# Substitutions in a helical minibinder against an IclR-family regulator

## Sequences and site

The target is a putative IclR-family transcription regulator from Actinomycetota.

Target sequence: MDETEGRARPSALLGPVPRGRATAGDDGAKLNQSVRKAITLLRATADDPGANVSSLARAAGLPRATALRMIQTLEQEGFLLRVAGDDRVLIGPELLRLARGSDASLVLLEAARPVLGDLVAAVKETGTLSVVAPDGGLDLVHQVDAPHHLRPQSWVGQRFPLHASASGKVLLATFDDEQLEHFLREPLERLTPSTIATATELRVDLRRVRDRGHALCIDEAEEGLSGVATGIYGPAEELVGVLTVSGPTQRLSGHRATQAADQVGLAAGRIESALQRGRDRARAL

Starting binder, 85 residues: SRIRARFRRRVRAIRRAYWRKLSRLQERLRRLERAERRTGDPELRAKLFDAIVLVEHRMYVLFFKYQRALEKARERYEEEVAAAQ

Structure prediction before any mutation:
Amino acid sequence: MDETEGRARPSALLGPVPRGRATAGDDGAKLNQSVRKAITLLRATADDPGANVSSLARAAGLPRATALRMIQTLEQEGFLLRVAGDDRVLIGPELLRLARGSDASLVLLEAARPVLGDLVAAVKETGTLSVVAPDGGLDLVHQVDAPHHLRPQSWVGQRFPLHASASGKVLLATFDDEQLEHFLREPLERLTPSTIATATELRVDLRRVRDRGHALCIDEAEEGLSGVATGIYGPAEELVGVLTVSGPTQRLSGHRATQAADQVGLAAGRIESALQRGRDRARAL
Amino acid sequence: SRIRARFRRRVRAIRRAYWRKLSRLQERLRRLERAERRTGDPELRAKLFDAIVLVEHRMYVLFFKYQRALEKARERYEEEVAAAQ
Repeated sequence: MDETEGRARPSALLGPVPRGRATAGDDGAKLNQSVRKAITLLRATADDPGANVSSLARAAGLPRATALRMIQTLEQEGFLLRVAGDDRVLIGPELLRLARGSDASLVLLEAARPVLGDLVAAVKETGTLSVVAPDGGLDLVHQVDAPHHLRPQSWVGQRFPLHASASGKVLLATFDDEQLEHFLREPLERLTPSTIATATELRVDLRRVRDRGHALCIDEAEEGLSGVATGIYGPAEELVGVLTVSGPTQRLSGHRATQAADQVGLAAGRIESALQRGRDRARAL
Repeated sequence: SRIRARFRRRVRAIRRAYWRKLSRLQERLRRLERAERRTGDPELRAKLFDAIVLVEHRMYVLFFKYQRALEKARERYEEEVAAAQ
């Protein structure tokens, strides 16, 4: 079967992480404060990538000099990284190794969660959110199934061939000629008789995606399964995520696929508006 | 306008530079992942896993720098628009 296909990396569940964060009062007499402060620095960095040392010191309740020494220790152990020529701090490779399959942007997910719920209620098919990952691919981070799904499958944390998924086609449609040529150096896997498995056919389909503003995937990943997807864009017109509706081809074809595409487009616009409002509030602070 | 055209040229340059670096990392990651799947040697598999994590982290840092560059370009554009009314 497909057991040898590139598995999506396991991901932590995208819901809240109910670890023992410092939500309770600090009992400093019985806990190691240096470990607690180091964990606070790690959490603050993960929550705000690129925060400066002064911000991190405030989050940890430390004098700046003390925070800097702790950051240097964490950096030597590979848990943090300081950006050269800038006083900004990122998560280091050791923390990523331990966490392998790191979560997608919580800001995008938070904005999208209610919108995806509304979209699924309106179209009555499975909805998903994918985010653009640092490796240049898409991570499927949230899924809402329609109520009448008899055997729902969770796709969260899995990756699909870009040429054979509606979300992947949205990403590929953003590629310029050089990017697309690079992608096409690898063969296009045929998953069904309907899979677009040649460069010529894929280029034609991607032009259609650009022209109409959404991607269609009809029986191409699995016979009887179809999808409609639209991109979510940031202020520099960069793709930040992809919103997808998937269901049986008989329900998601022809006129119904067009209606679903309209609904997905409206939903993507709502998410973009919510992201813009968040940026405006952050700048005002 | 001329201000908007400059902004789009700057964004294109940022995206092209980012993509060139990303594509090299993607090629390296693909090779490491294939080697990791093929080997039966647990010690080599562990070393390959560590190498994969380092490449993924380089992609993470590159992504942050790319997003920061886009943000700076947007801020500059907004300042130029405000100055020109």

The binder engages the target through two helices. Helix 1 lies against a target helix bearing E178, Q179, H182 and R185, while helix 2 reaches R283 near the target's C-terminus. Both also contact the target's V132–D135 stretch and its P235–E238 loop.

All structures and binding effects described here are computed, and none is an experimental measurement. Each round modifies the best design so far and is compared with it.

## Around target P134 and D135

Round 1 combines F7Y/Q26S/Y60F. Binder F7 packs on target A236, Q26 hydrogen-bonds to the backbone of target D135, and Y60 grazes target P134. The combination is predicted to be deleterious and is not kept. The variant has no reliable modelled placement on the target. Serine may be too short for the D135 bond, but the effect cannot be assigned to any one substitution.

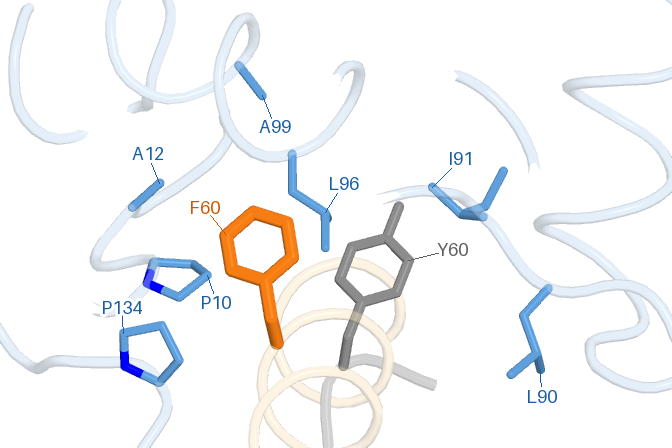
Binder Y60F near target residues including L90, I91 and P134, with the old side chain in gray, the new one in orange and the target's residues in blue. Dashes in these pictures mark polar contacts in a single prediction; the text follows the consensus of the predictions, so the two can differ.

Round 2 makes F63W in helix 2, where the phenylalanine rests on target V132 and P134. The predicted effect is deleterious, so F63 stays. Again the complex cannot be modelled with confidence. Tryptophan is also aromatic, but its larger ring system may fit this small nonpolar patch poorly.

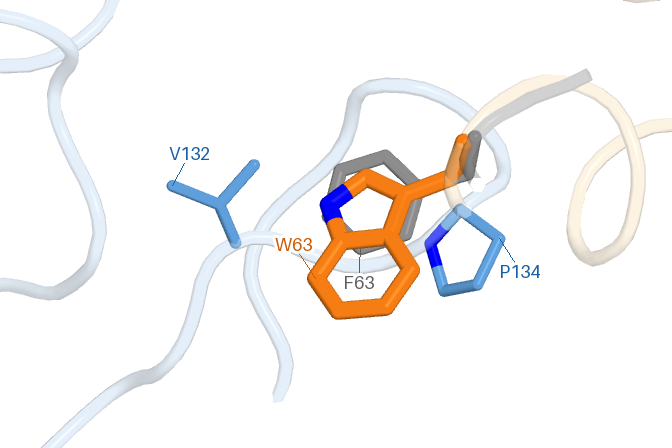
Binder F63W beside target V132 and P134, with the variant laid onto the earlier pose.

## Position 57 of helix 2

In round 3, H57Q replaces a histidine with no consistent target contact. This is predicted to be beneficial, and the variant becomes the best design so far. The binder shifts, with Q57 packing on target L90 and I91 and hydrogen-bonding to the I91 backbone, while binder Y60 settles on target P134. A flexible amide may suit this surface better than an imidazole ring, though the repositioning could also contribute.

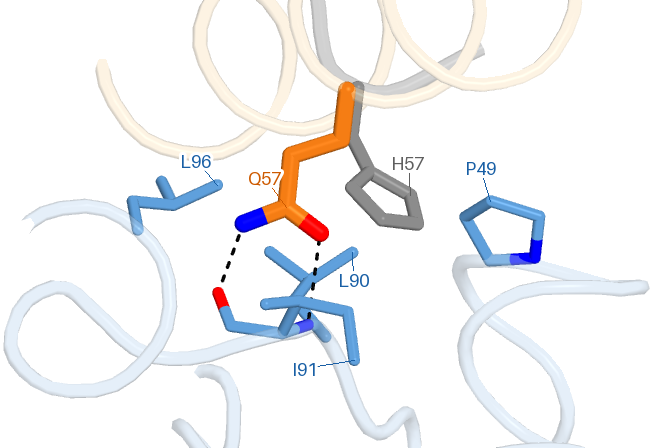
Binder H57Q with target P49, L90, I91 and L96.

Round 4 shortens that side chain with Q57N, at the same contact with target L90 and I91. The substitution is predicted to be neutral, and Q57 is retained. N57 packs on target P49 and L90 without bonding to I91, which suggests that this hydrogen bond is dispensable.

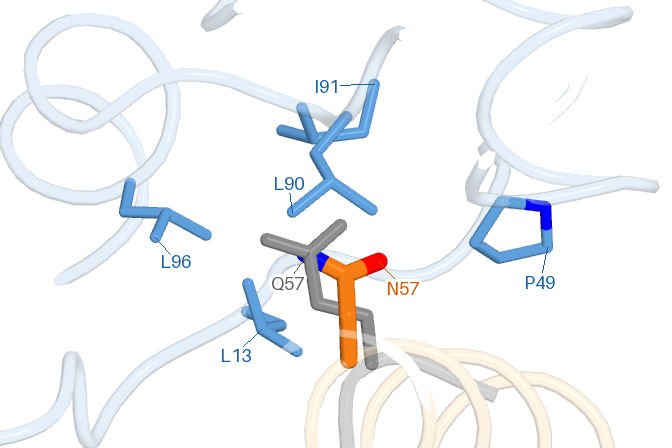
Binder Q57N with target L13, P49, L90, I91 and L96.

## The target helices bearing H182 and R283

Round 5 introduces E27D in helix 1. The glutamate packs against and hydrogen-bonds to target H182, and forms a salt bridge with target R185. The change is predicted to be beneficial and is carried forward. D27 keeps all these interactions in an adjusted pose, and binder Q26 now also packs on H182. The shorter acid may hold the helices in a better fit while giving up less flexibility on binding.

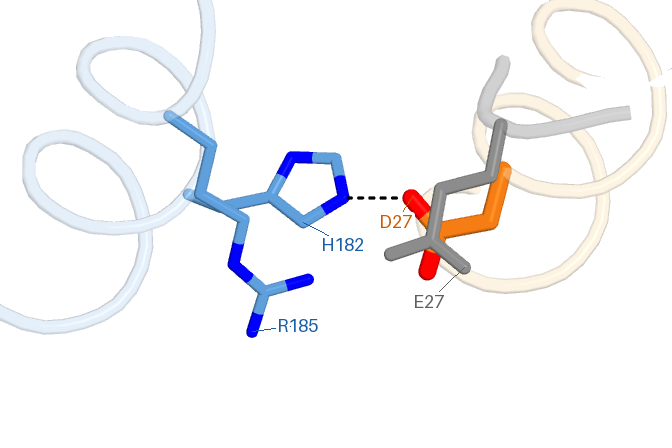
Binder E27D facing target H182 and R185.

Round 6 tests R74Y in helix 2, where the arginine packs on target P235 but lies near the like charges of target R279 and R283. A beneficial effect is predicted, and Y74 joins the best design so far. The pose moves and the tyrosine still packs on P235. The likely gain is relief from charge repulsion, with an aromatic ring well suited to lying against proline.

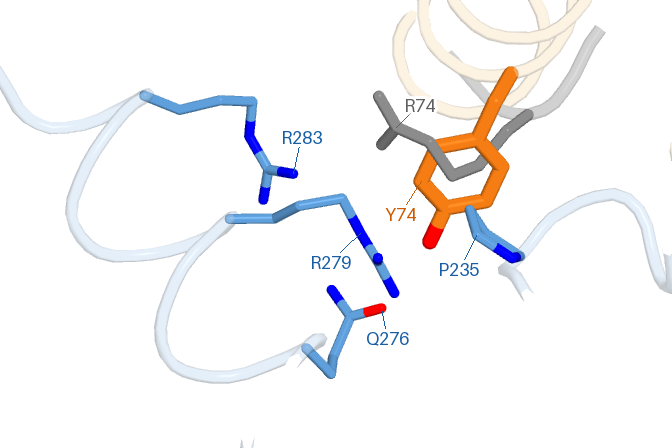
Binder R74Y with target P235, Q276, R279 and R283.

In round 7, W19F shrinks a helix 1 ring that spans target E178, Q179 and H182. The prediction is neutral, so W19 remains. F19 touches only Q179, but the binder repositions so that its D50 meets target V83, and its L54 and Q57 meet target L90. These contacts may offset the smaller ring's losses.

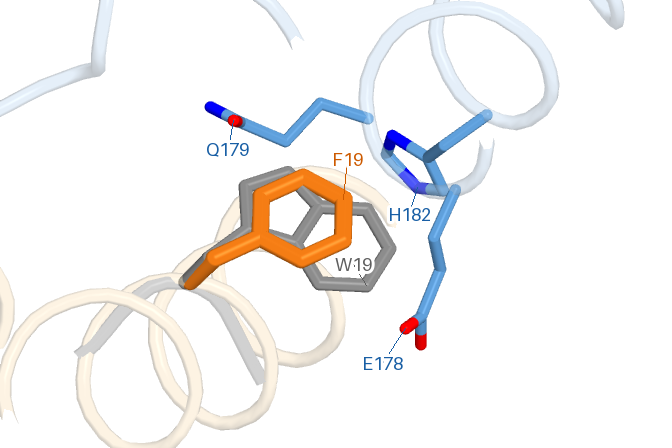
Binder W19F against target E178, Q179 and H182.

## The P235–E238 loop, P134 and R283

Round 8 applies R15K/Y60H/E78L. Binder R15 only brushes target E238, and Y60 packs on target P134. Binder E78 forms a salt bridge with target R283 but also sits near the like-charged target D280. Together the substitutions are predicted to be beneficial, and all three are kept.

In the shifted pose, K15 hydrogen-bonds to the backbone of target A236 and E237 and packs on E238. H60 stays on P134, and L78 packs on R283. Lysine's amino group suits backbone carbonyls, and leucine can lie along an arginine without repelling D280. Either could help, but no variant separates the three contributions.

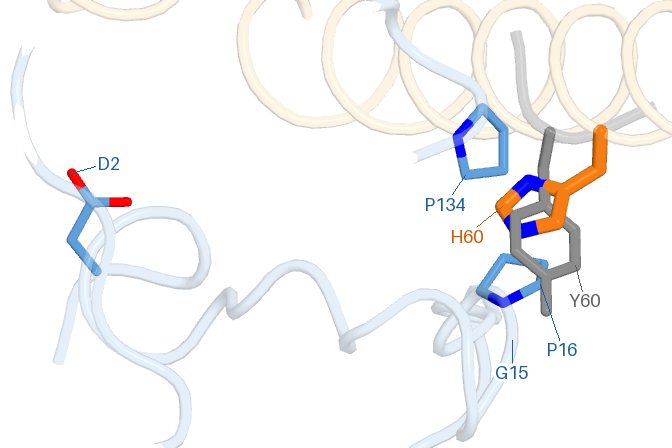
Binder Y60H with target D2, G15, P16 and P134.

## Positions 26 and 29 of helix 1

Round 9 makes Q26Y, replacing the glutamine that bonds to the target D135 backbone and packs on target H182. This is predicted to be strongly deleterious and is discarded. The binder is displaced, and Y26 loses both interactions, leaving only a faint contact with D135. A bulky, rigid ring probably cannot place a hydrogen-bonding group where the amide does.

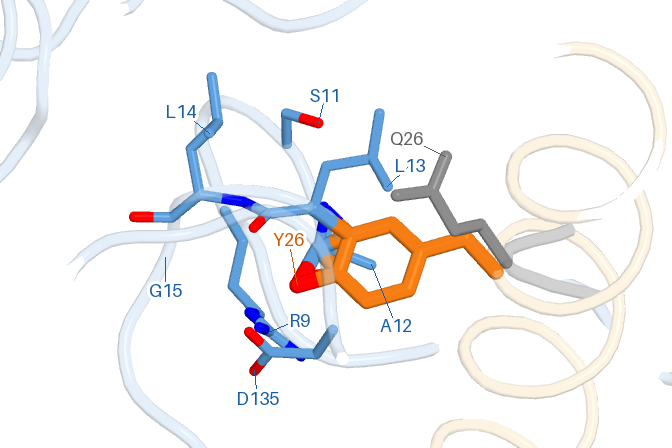
Binder Q26Y with target R9, S11–G15 and D135.

Round 10 trims a leucine that has no stable target contact, through L29A. The predicted effect is neutral, and L29 stays. Alanine also makes no lasting contact, consistent with a position outside the interface.

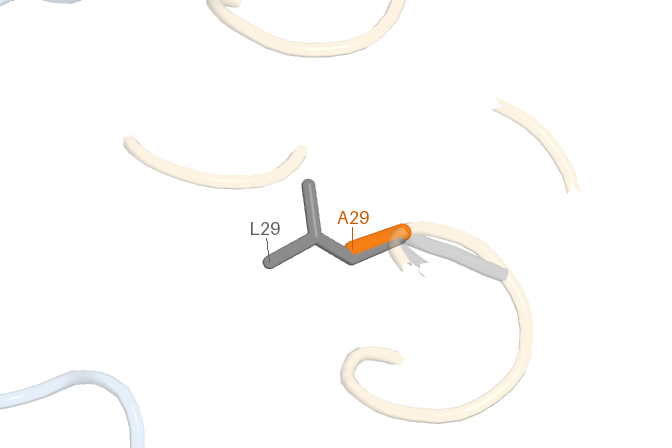
Binder L29A, with no target residue near enough to be drawn.

## Position 49 and the target's N-terminal region

In round 11, F49Q removes a helix 2 ring that packs on target R7. The substitution is predicted to be neutral and is not adopted. The pose changes and Q49 has no persistent partner, suggesting that the R7 contact contributes little.

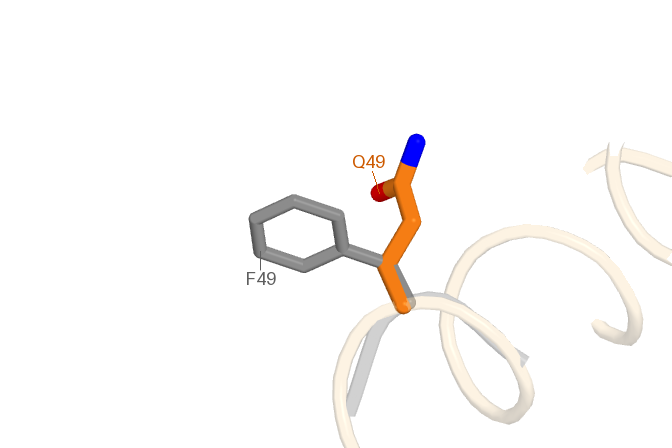
Binder F49Q, with no target residue in range of the close-up.

Round 12 puts an acid in place of the same ring on target R7, with F49E. This too is predicted to be neutral, leaving F49 in place. The binder shifts, and E49 forms no steady salt bridge or other target contact. R7 lies in a loop near the chain's end and may be too mobile to anchor the binder.

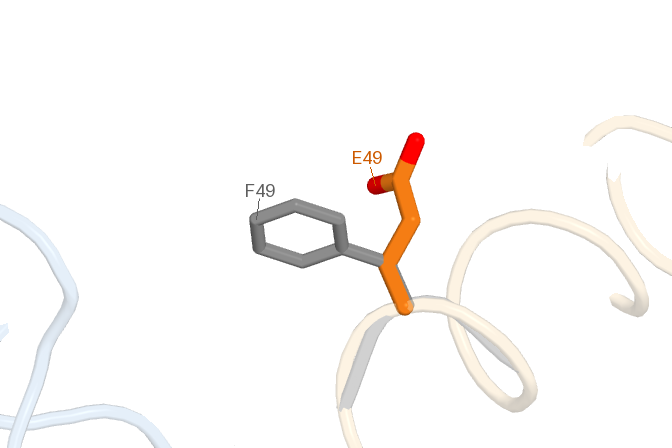
Binder F49E, shown without target residues because none is close.

## The target's V132–D135 stretch

Round 13 returns to the phenylalanine on target V132 and P134 with F63D. A strongly deleterious effect is predicted, and F63 is retained. D63 touches P134 but not V132, and as the binder moves, its L22 loses contact with target D135. Aspartate covers less nonpolar surface and brings a charge to it. Taken with F63W, this suggests that the patch selects for both hydrophobicity and size.

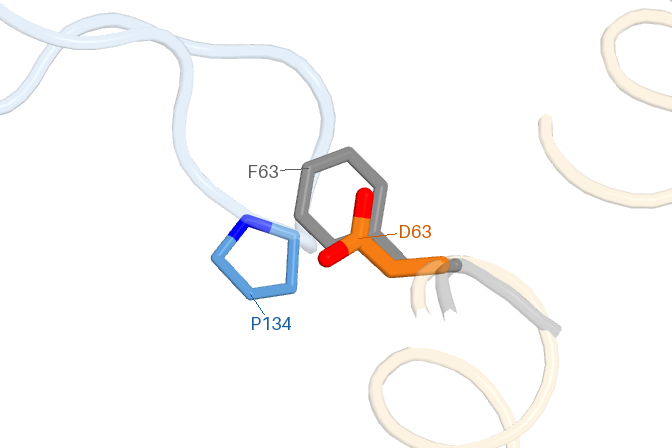
Binder F63D next to target P134.

Round 14 tests Q26S alone, shortening the residue that links the target D135 backbone and H182. It is predicted to be deleterious, so Q26 stays. S26 loses the hydrogen bond and only skims H182. Since tyrosine also loses these interactions, the position appears to need glutamine's combination of reach, slenderness and a polar tip.

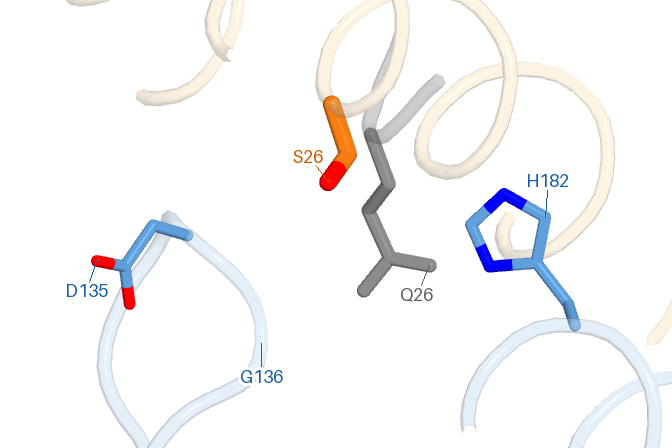
Binder Q26S with target D135, G136 and H182.

## Charged positions 50 and 20

In round 15, D50E lengthens a helix 2 acid with no regular target partner in the best design so far. The outcome is predicted to be neutral, and D50 is kept. Although the pose shifts, E50 finds no partner either, so the extra reach apparently adds nothing.

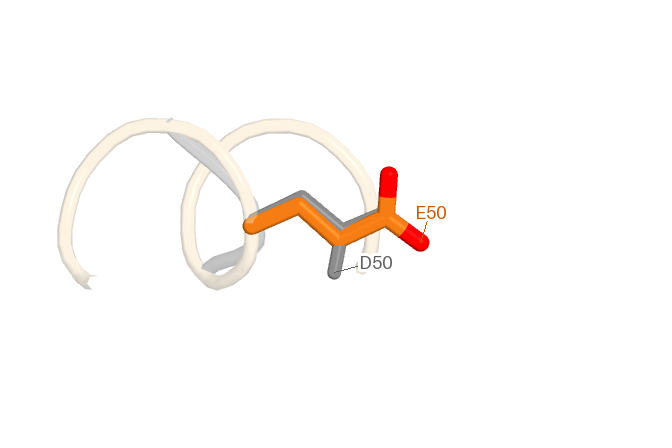
Binder D50E, with no target residue close enough to show.

Round 16 reverses a charge in helix 1 with R20E. The arginine paired with target E178 in the starting design but now has no steady contact. The reversal is predicted to be neutral and is not carried forward. E20 also stays clear of the target, which probably explains the tolerance.

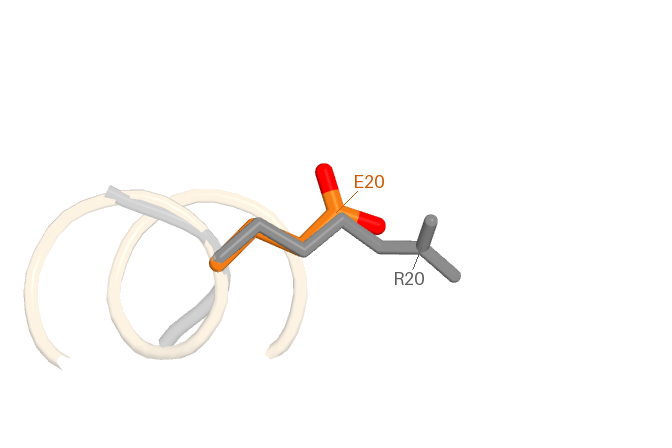
Binder R20E, with no target residue within drawing distance.

## The resulting interface

The best design overall comes from round 8 and carries R15K/E27D/H57Q/Y60H/R74Y/E78L. It is predicted to bind far better than the starting design, and its interface is modelled with confidence.

Final binder sequence: SRIRARFRRRVRAIKRAYWRKLSRLQDRLRRLERAERRTGDPELRAKLFDAIVLVEQRMHVLFFKYQRALEKAYERYLEEVAAAQ

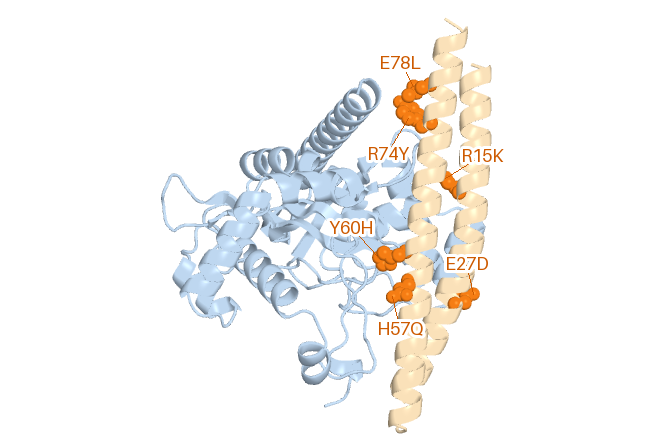
The final complex, with the target in pale blue, the binder in pale orange and the side chains that differ from the start as orange spheres.

The predictions favor a binder anchored on the target's V132–D135 stretch. Binder position 63 is best served by phenylalanine on V132 and P134, and position 26 by glutamine bridging the D135 backbone and H182. Binder L22, M59 and H60 pack around them. On the adjacent target helix, the predictions favor a short acid at binder position 27 for H182 and R185, and accept either tryptophan or phenylalanine at 19.

At target P235, an uncharged aromatic at binder position 74 is preferred to arginine. Binder K15 on the A236–E238 loop and L78 on R283 are supported only as a set with H60. Either amide appears to serve at binder position 57, although Q57 has no steady target contact in the final model. Binder positions 20, 29, 49 and 50 tolerate the substitutions tried.

The features the predictions disfavor are a larger ring or an acid at binder position 63, a short or bulky replacement for Q26, and positive charge at position 74, close to target R279 and R283.